A tryptophan sits in a loop of chromosomal protein MC1, offering a broad aromatic surface near a lysine-bearing helix and a strand that can pair with a binder's backbone. The binder here is a nanobody, and numbering runs sequentially along each chain. All structures and outcomes are computed, and none has been confirmed by experiment.

Target sequence: MSEKKYFVLMENGKDTSTVYHNKQPRQAALKAANKGHKDIRLRERGTDKVHVFTGQRNQVPKPASAPAWLKGDTVWKANVSKVGIERL

Starting nanobody: QVQLQESGGGLVQAGGSLRLSCAASEHIDSDYVMGWFRQAPGKEREFVAAIYWSDGDTYYADSVKGRFTISRDNAKRTQYLQMSSLKPEDTAVYYCAASLNGSYDEETGFIDYWGQGTQVTVSS

A model of the two together, with the target as the first chain:
């Protein structure tokens, strides 16, 4: 099982205080997209490697797998597309 | 990022009580639902209880209704699971969980953060 990594969300070329702890950068990007981020830049902490994604979230019908505690008939579903990798 | 740490697990006799705690490393905003899942050996992780951080609404699995109570303390960034009338079938690792309310993705699902788990063992 791969170990989780720290991905720092970047804005305007600089690190923000938001850090995700996930195995893959796509997982962190999906969390950012669920918060409404559309231009998603995630720097692998301790490196100059920046994963770049575009993101969106859309209202969809609640899937059958949804937890019983979740209220409402719709949920937000995040999607991301990998743009590439940049080096600082 | 939110990190979750469970405590309060242990060995207890059937009919006894135990209180689990889950502390968050950062402020929990009102958009989150916090909760507990459990996993017995050889079984899949199952839902136990949830509490909406915004208004304190609670939900329980049928198997624990009337015996377990979930609560929160916003100032301490902590949720609690009070377990009473414990049965041997409640034996499991109990996991604290946090979910951004009303959102999901197919890779991470509905639960955004998990704790490491705390063992609860109920002896007959």
């Amino acid at each position: 099982m791969s170990e989780k990594k720290y991905f720092v969300l970047m804005e305007n070329g600089k690190d923000t205080s938001t850090v995700y702890h996930n195995k893959q950068p796509r997982q962190a990007a999906l969390k950012a997209a669920n918060k409404g981020h559309k231009d998603i830049r995630l720097r692998e902490r301790g490196t100059d490697k920046v994963h770049v994604f575009t993101g969106q979230r859309n209202q969809v019908p609640k899937p059958a797998s949804a937890p019983a505690w979740l209220k409402g008939d719709t949920v937000w579903k995040a999607n991301v597309s990998k743009v590439g990798i940049e080096r600082l | 990022q939110v990190q979750l740490q469970e405590s309060g697990g242990g060995l207890v006799q059937a009919g006894g009580s135990l209180r689990l705690s889950c502390a968050a490393s950062e402020h929990i905003d009102s958009d989150y639902v916090m909760g507990w899942f459990r996993q017995a050996p050889g079984k899949e992780r199952e839902f136990v209880a949830a509490i909406y951080w915004s208004d304190g609404d609670t939900y329980y699995a049928d198997s624990v209704k009337g015996r377990f109570t979930i609560s929160r303390d916003n100032a301490k960034r902590t949720q609690y699971l009070q377990m009473s009338s414990l049965k041997p079938e409640d034996t499991a690792v109990y996991y604290c969980a946090a979910s951004l309310n009303g959102s999901y993705d197919e890779e991470t699902g509905f639960i955004d953060y998990w704790g490491q788990g705390t063992q609860v063992t109920v002896s007959s």

Problem: What does G102→N do in the binder's CDR3?

Solution: The variant is level with the starting design in silico. Asparagine keeps glycine's backbone hydrogen bond to target W76 and adds a bond to the backbone of target K71. The extra bond brings no evident benefit, so glycine stays.

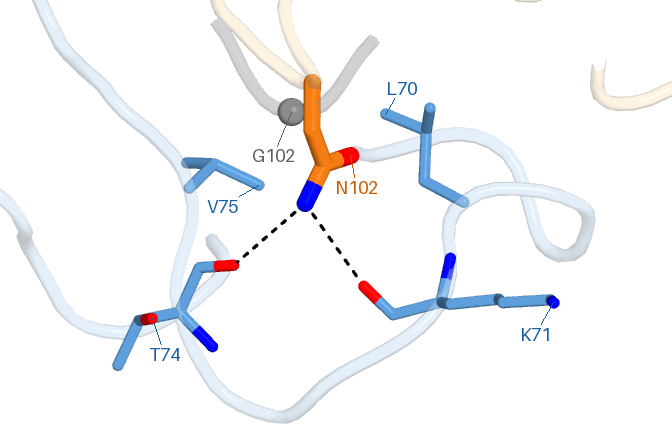
G102→N near target K71 and V75, with the old side chain gray, the new one orange and target residues blue. Dashes in these pictures mark polar contacts in a single prediction; some don't hold up in repeat predictions, and the text doesn't count them.

Problem: How do the CDR3 mutations L100→Y and Y104→F fare together?

Solution: They underperform the start by a wide margin in silico. Binder L100 originally rests against target N34 and K35. Binder Y104 lies against target P63, V75 and K77 while pairing its backbone with W76 and A78. The variant cannot be placed reliably, and this pair alone cannot tell us which mutation is responsible.

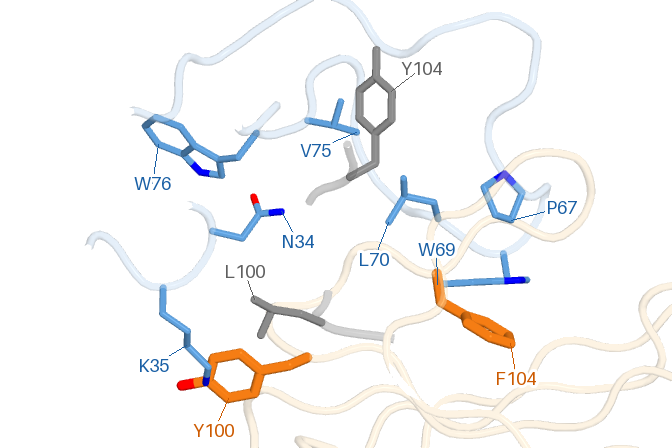
L100→Y and Y104→F laid onto the earlier pose, near target N34, K35, V75 and W76.

Problem: What follows from Y52→R in CDR2 with S103→Y in CDR3?

Solution: This pair underperforms in silico. In the start, binder Y52 hydrogen-bonds to the backbone of target W69 and K71, and binder S103 touches target N34. The variant's position is too uncertain to show what replaces those contacts.

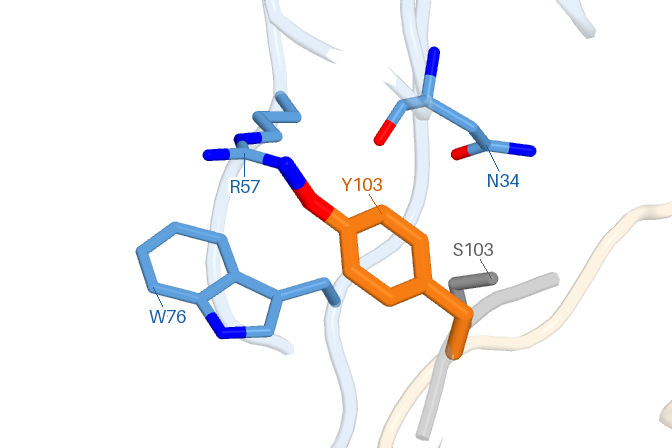
S103→Y near target N34, R57 and W76.

Problem: What happens when E106→Q removes a charge from CDR3?

Solution: Little changes in the computed outcome. Glutamate forms a salt bridge with target K77, whereas glutamine only grazes it, and binder Y104 loses touch with target P63 and V75. The starting design seems to tolerate these losses, and it remains the best design so far.

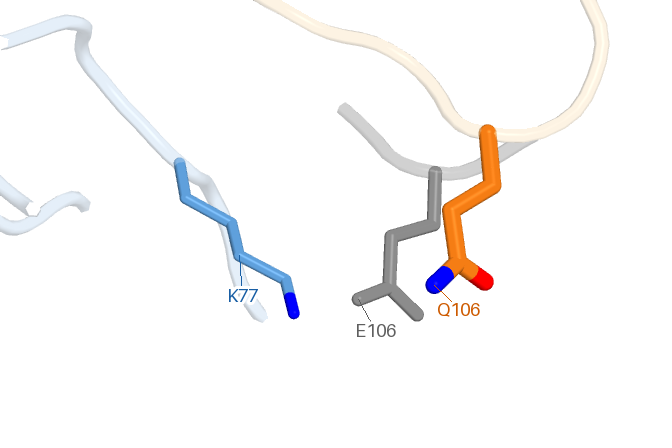
E106→Q beside target K77.

Problem: What does S103→Y do alone?

Solution: It underperforms in silico, leaving no dependable model of the complex. A large ring may not fit where serine meets target N34. This mutation could account for the earlier paired result, which leaves the effect of Y52→R open.

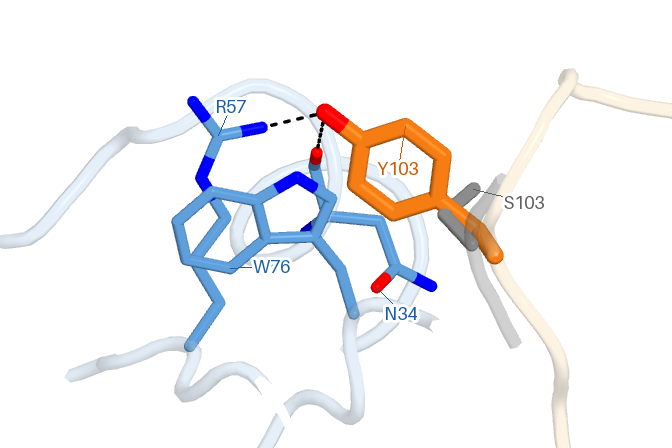
S103→Y with target N34, R57 and W76.

Problem: And Y104→F by itself?

Solution: The variant heavily underperforms in silico, and its placement is uncertain. Phenylalanine lacks only the hydroxyl and could in principle make the same backbone bonds to target W76 and A78, so the contacts do not explain the drop. Still, this mutation is enough for a large loss without L100→Y.

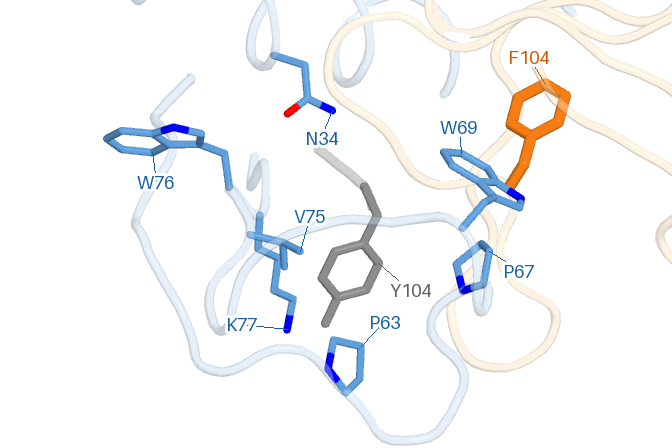
Y104→F laid onto the earlier pose, near target P63, V75, W76 and K77.

Problem: How does Y59→H in CDR2 compare?

Solution: It roughly matches the start in silico and is not kept. Histidine leans on target W69 as tyrosine does, suggesting that a smaller ring can do the same job. Elsewhere, binder D112 loses its backbone hydrogen bond with target K31.

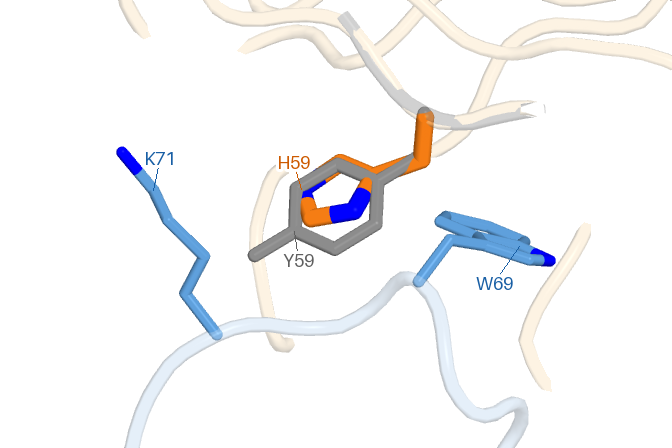
Y59→H near target W69 and K71, with the old binder laid onto the new pose.

Problem: What is the effect of F110→E in CDR3?

Solution: Glutamate underperforms phenylalanine in silico. The original ring nestles among target P63, A66, P67 and L70, a nonpolar patch. No trustworthy arrangement emerges for the variant, but burying a charge there would probably be costly.

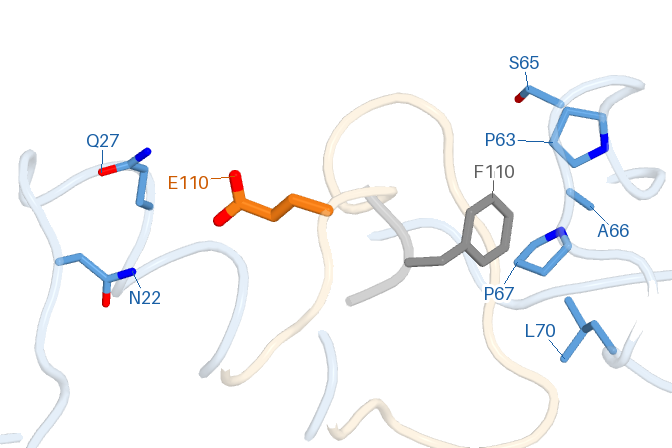
F110→E laid onto the earlier pose, near target P63, A66, P67 and L70.

Problem: What comes of S99→A in CDR3?

Solution: This variant outperforms the start in silico and becomes the best design so far. Serine touches target W69, while alanine has no consistent target contact here. Salt bridges appear elsewhere, from binder D31 to target K35 and from binder D112 to target K31. The benefit may therefore be indirect, through how the loop settles.

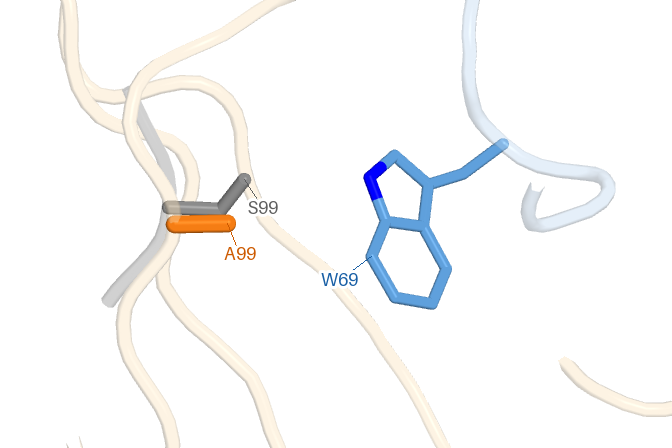
S99→A beside target W69.

Problem: With A99 in place, how do L100→R and G102→N fare?

Solution: Together they underperform the best design so far in silico. Arginine still touches target K35 but loses N34, and its positive charge lies close to target K35 and R57. Binder D29 and D31 both lose their salt bridges to that lysine. Binder N102 adds contacts with target L70 and K71. Repulsion in this arrangement is plausible, though neither mutation is isolated.

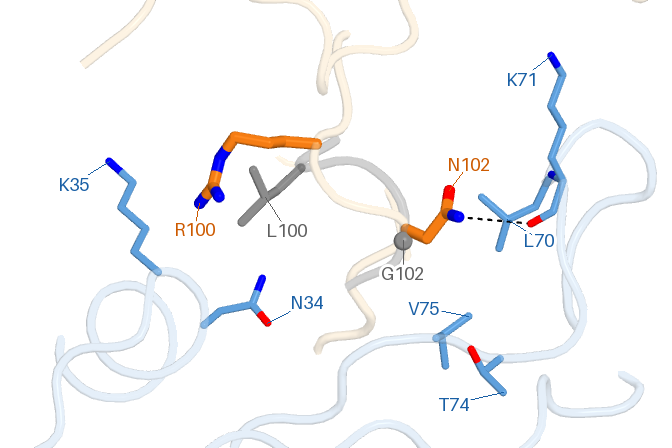
L100→R and G102→N near target N34, K35, L70 and K71.

Problem: What about combining G102→N with E106→Q?

Solution: In silico, the combination underperforms the S99→A design. Binder N102 again bonds to the backbone of target K71, but the salt bridge to target K77 disappears, and binder S103 and Y104 lose contact with target N34. Each mutation was neutral on the start, so either their pairing or the new background may matter.

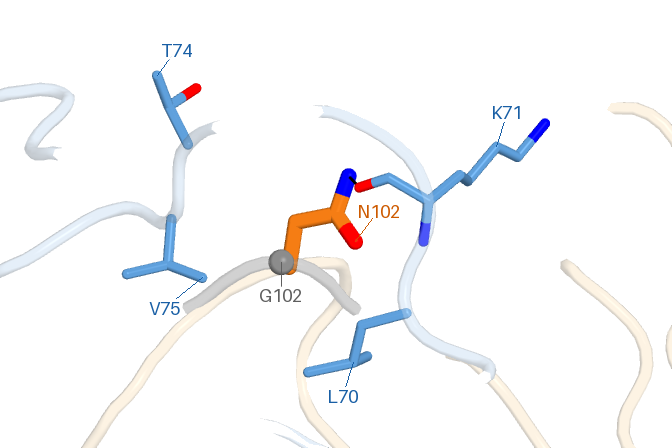
G102→N near target L70, K71, T74 and V75.

Problem: What happens when Y52→R accompanies L100→R?

Solution: The pair outperforms the S99→A design in silico, and both mutations are carried forward. Binder R52 keeps the bond to target W69's backbone but lets go of K71. Binder R100 touches target N34, this time without the close approach to like charges.

Binder S103 now hydrogen-bonds to target N34, binder Y104 meets target W76, and binder Y32 meets target K35, although salt bridges to target K71 and K31 are lost. A better-seated CDR3 may explain the gain, but neither arginine can be credited alone.

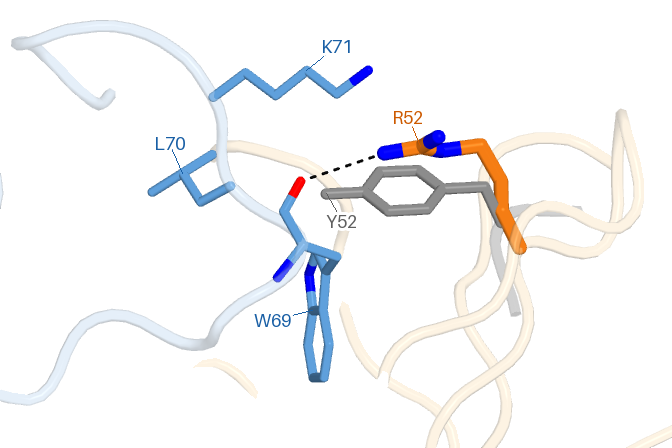
Y52→R near target W69, L70 and K71.

Problem: How does this design respond to N101→K in CDR3?

Solution: The variant underperforms sharply in silico. Asparagine only brushes target W69, and lysine only brushes target L70, while binder F110 loses target V75. These small shifts hardly explain the drop. Asparagine may help shape the loop, or another positive charge may be unwelcome.

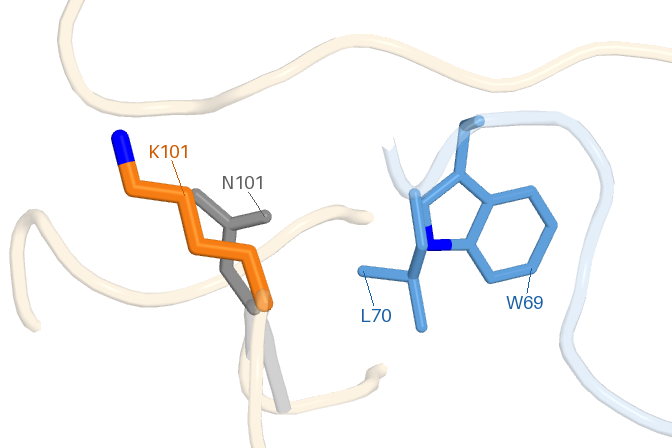
N101→K near target W69 and L70.

Problem: What does E106→Q do in the design carrying R52, A99 and R100?

Solution: Here it underperforms by a large margin in silico, with no reliable placement. Glutamine cannot make glutamate's salt bridge to target K77. Since the start tolerated this mutation, the bridge seems to matter more in this background, perhaps because the binder is now more positive.

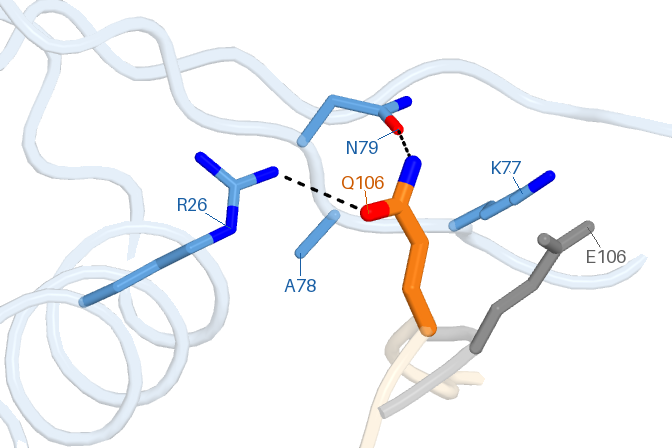
E106→Q near target R26, K77, A78 and N79.

Problem: How do N101→V and T108→D fare in CDR3?

Solution: They badly underperform the best design so far in silico, and the modelled complex is uncertain. Binder N101 has little target contact and T108 has no consistent contact, so a change in loop shape is one possible cause. The two effects cannot be separated.

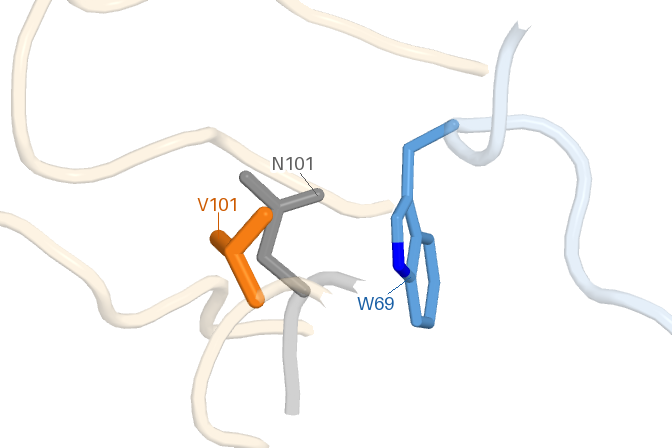
N101→V laid onto the earlier pose, near target W69.

Problem: What results from S103→A?

Solution: Alanine greatly underperforms serine in silico, and the binder's position becomes unclear. The mutation removes the hydroxyl from a residue that hydrogen-bonds to target N34. Together with the tyrosine result, this suggests that the position needs a side chain both small and polar.

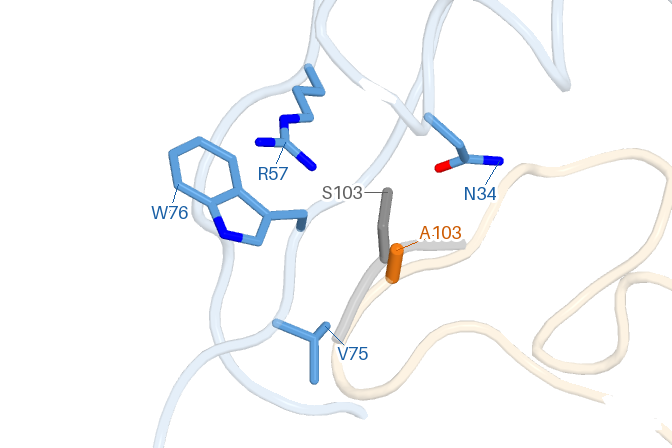
S103→A near target N34, R57, V75 and W76.

Problem: What does Y59→W do in CDR2?

Solution: Tryptophan outperforms tyrosine in silico and is kept. Tyrosine touches target A68 and W69 at this stage, whereas tryptophan touches only W69. Binder D112 regains its salt bridge to target K31, and binder Y32 no longer rests against target K35. Histidine merely matched tyrosine earlier, so the broader double ring may be what helps against W69.

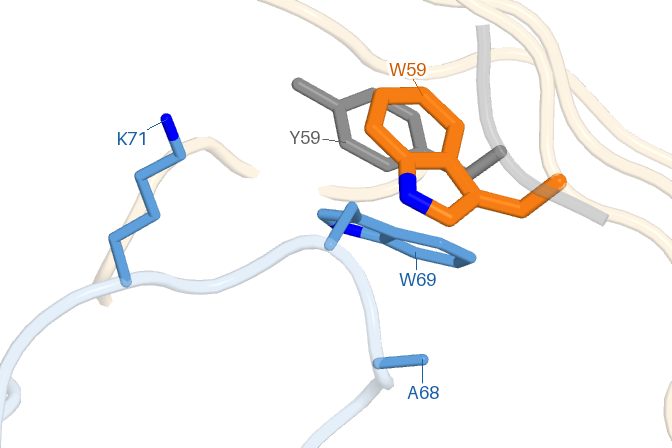
Y59→W near target A68, W69 and K71.

Problem: With W59 present, what does N101→K do?

Solution: It underperforms severely in silico. Both side chains merely skim target L70, but binder Q1 loses its contacts with target H21, and binder Y32 loses a hydrogen bond to target K35. The local contacts again offer little explanation.

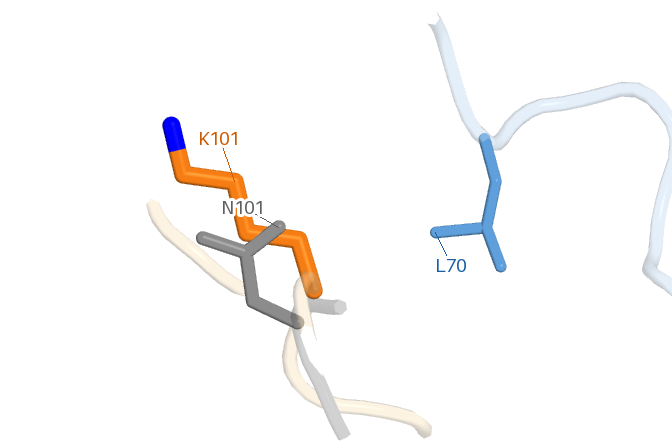
N101→K beside target L70.

The best design overall carries Y52→R, Y59→W, S99→A and L100→R. It far outperforms the start in silico, though its predicted interface is only moderately confident.

Final nanobody: QVQLQESGGGLVQAGGSLRLSCAASEHIDSDYVMGWFRQAPGKEREFVAAIRWSDGDTWYADSVKGRFTISRDNAKRTQYLQMSSLKPEDTAVYYCAAARNGSYDEETGFIDYWGQGTQVTVSS

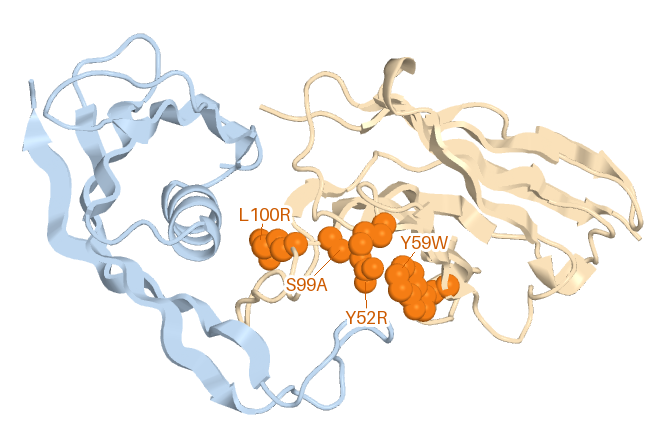
The final complex, with the target pale blue, the binder pale orange and side chains that differ from the start as orange spheres.

The predictions favor a nonpolar cradle for target W69, built from binder V33, F47, A50, A99 and a broad ring at position 59. They favor binder F110 on the target's proline-rich patch and Y104 along the strand, with the backbones of binder G102 and Y104 pairing with target W76 and A78. Target N34 is best met by the small, polar binder S103.

Acidic binder residues complement the target's positive charges in the model: D29 with K35, E106 with K77, E107 with R26 and D112 with K31. Arginines at binder positions 52 and 100 are favored as a pair. The changes to avoid in the binder are phenylalanine at 104, glutamate at 110, tyrosine or alanine at 103, lysine at 101 and, once those arginines are present, glutamine at 106.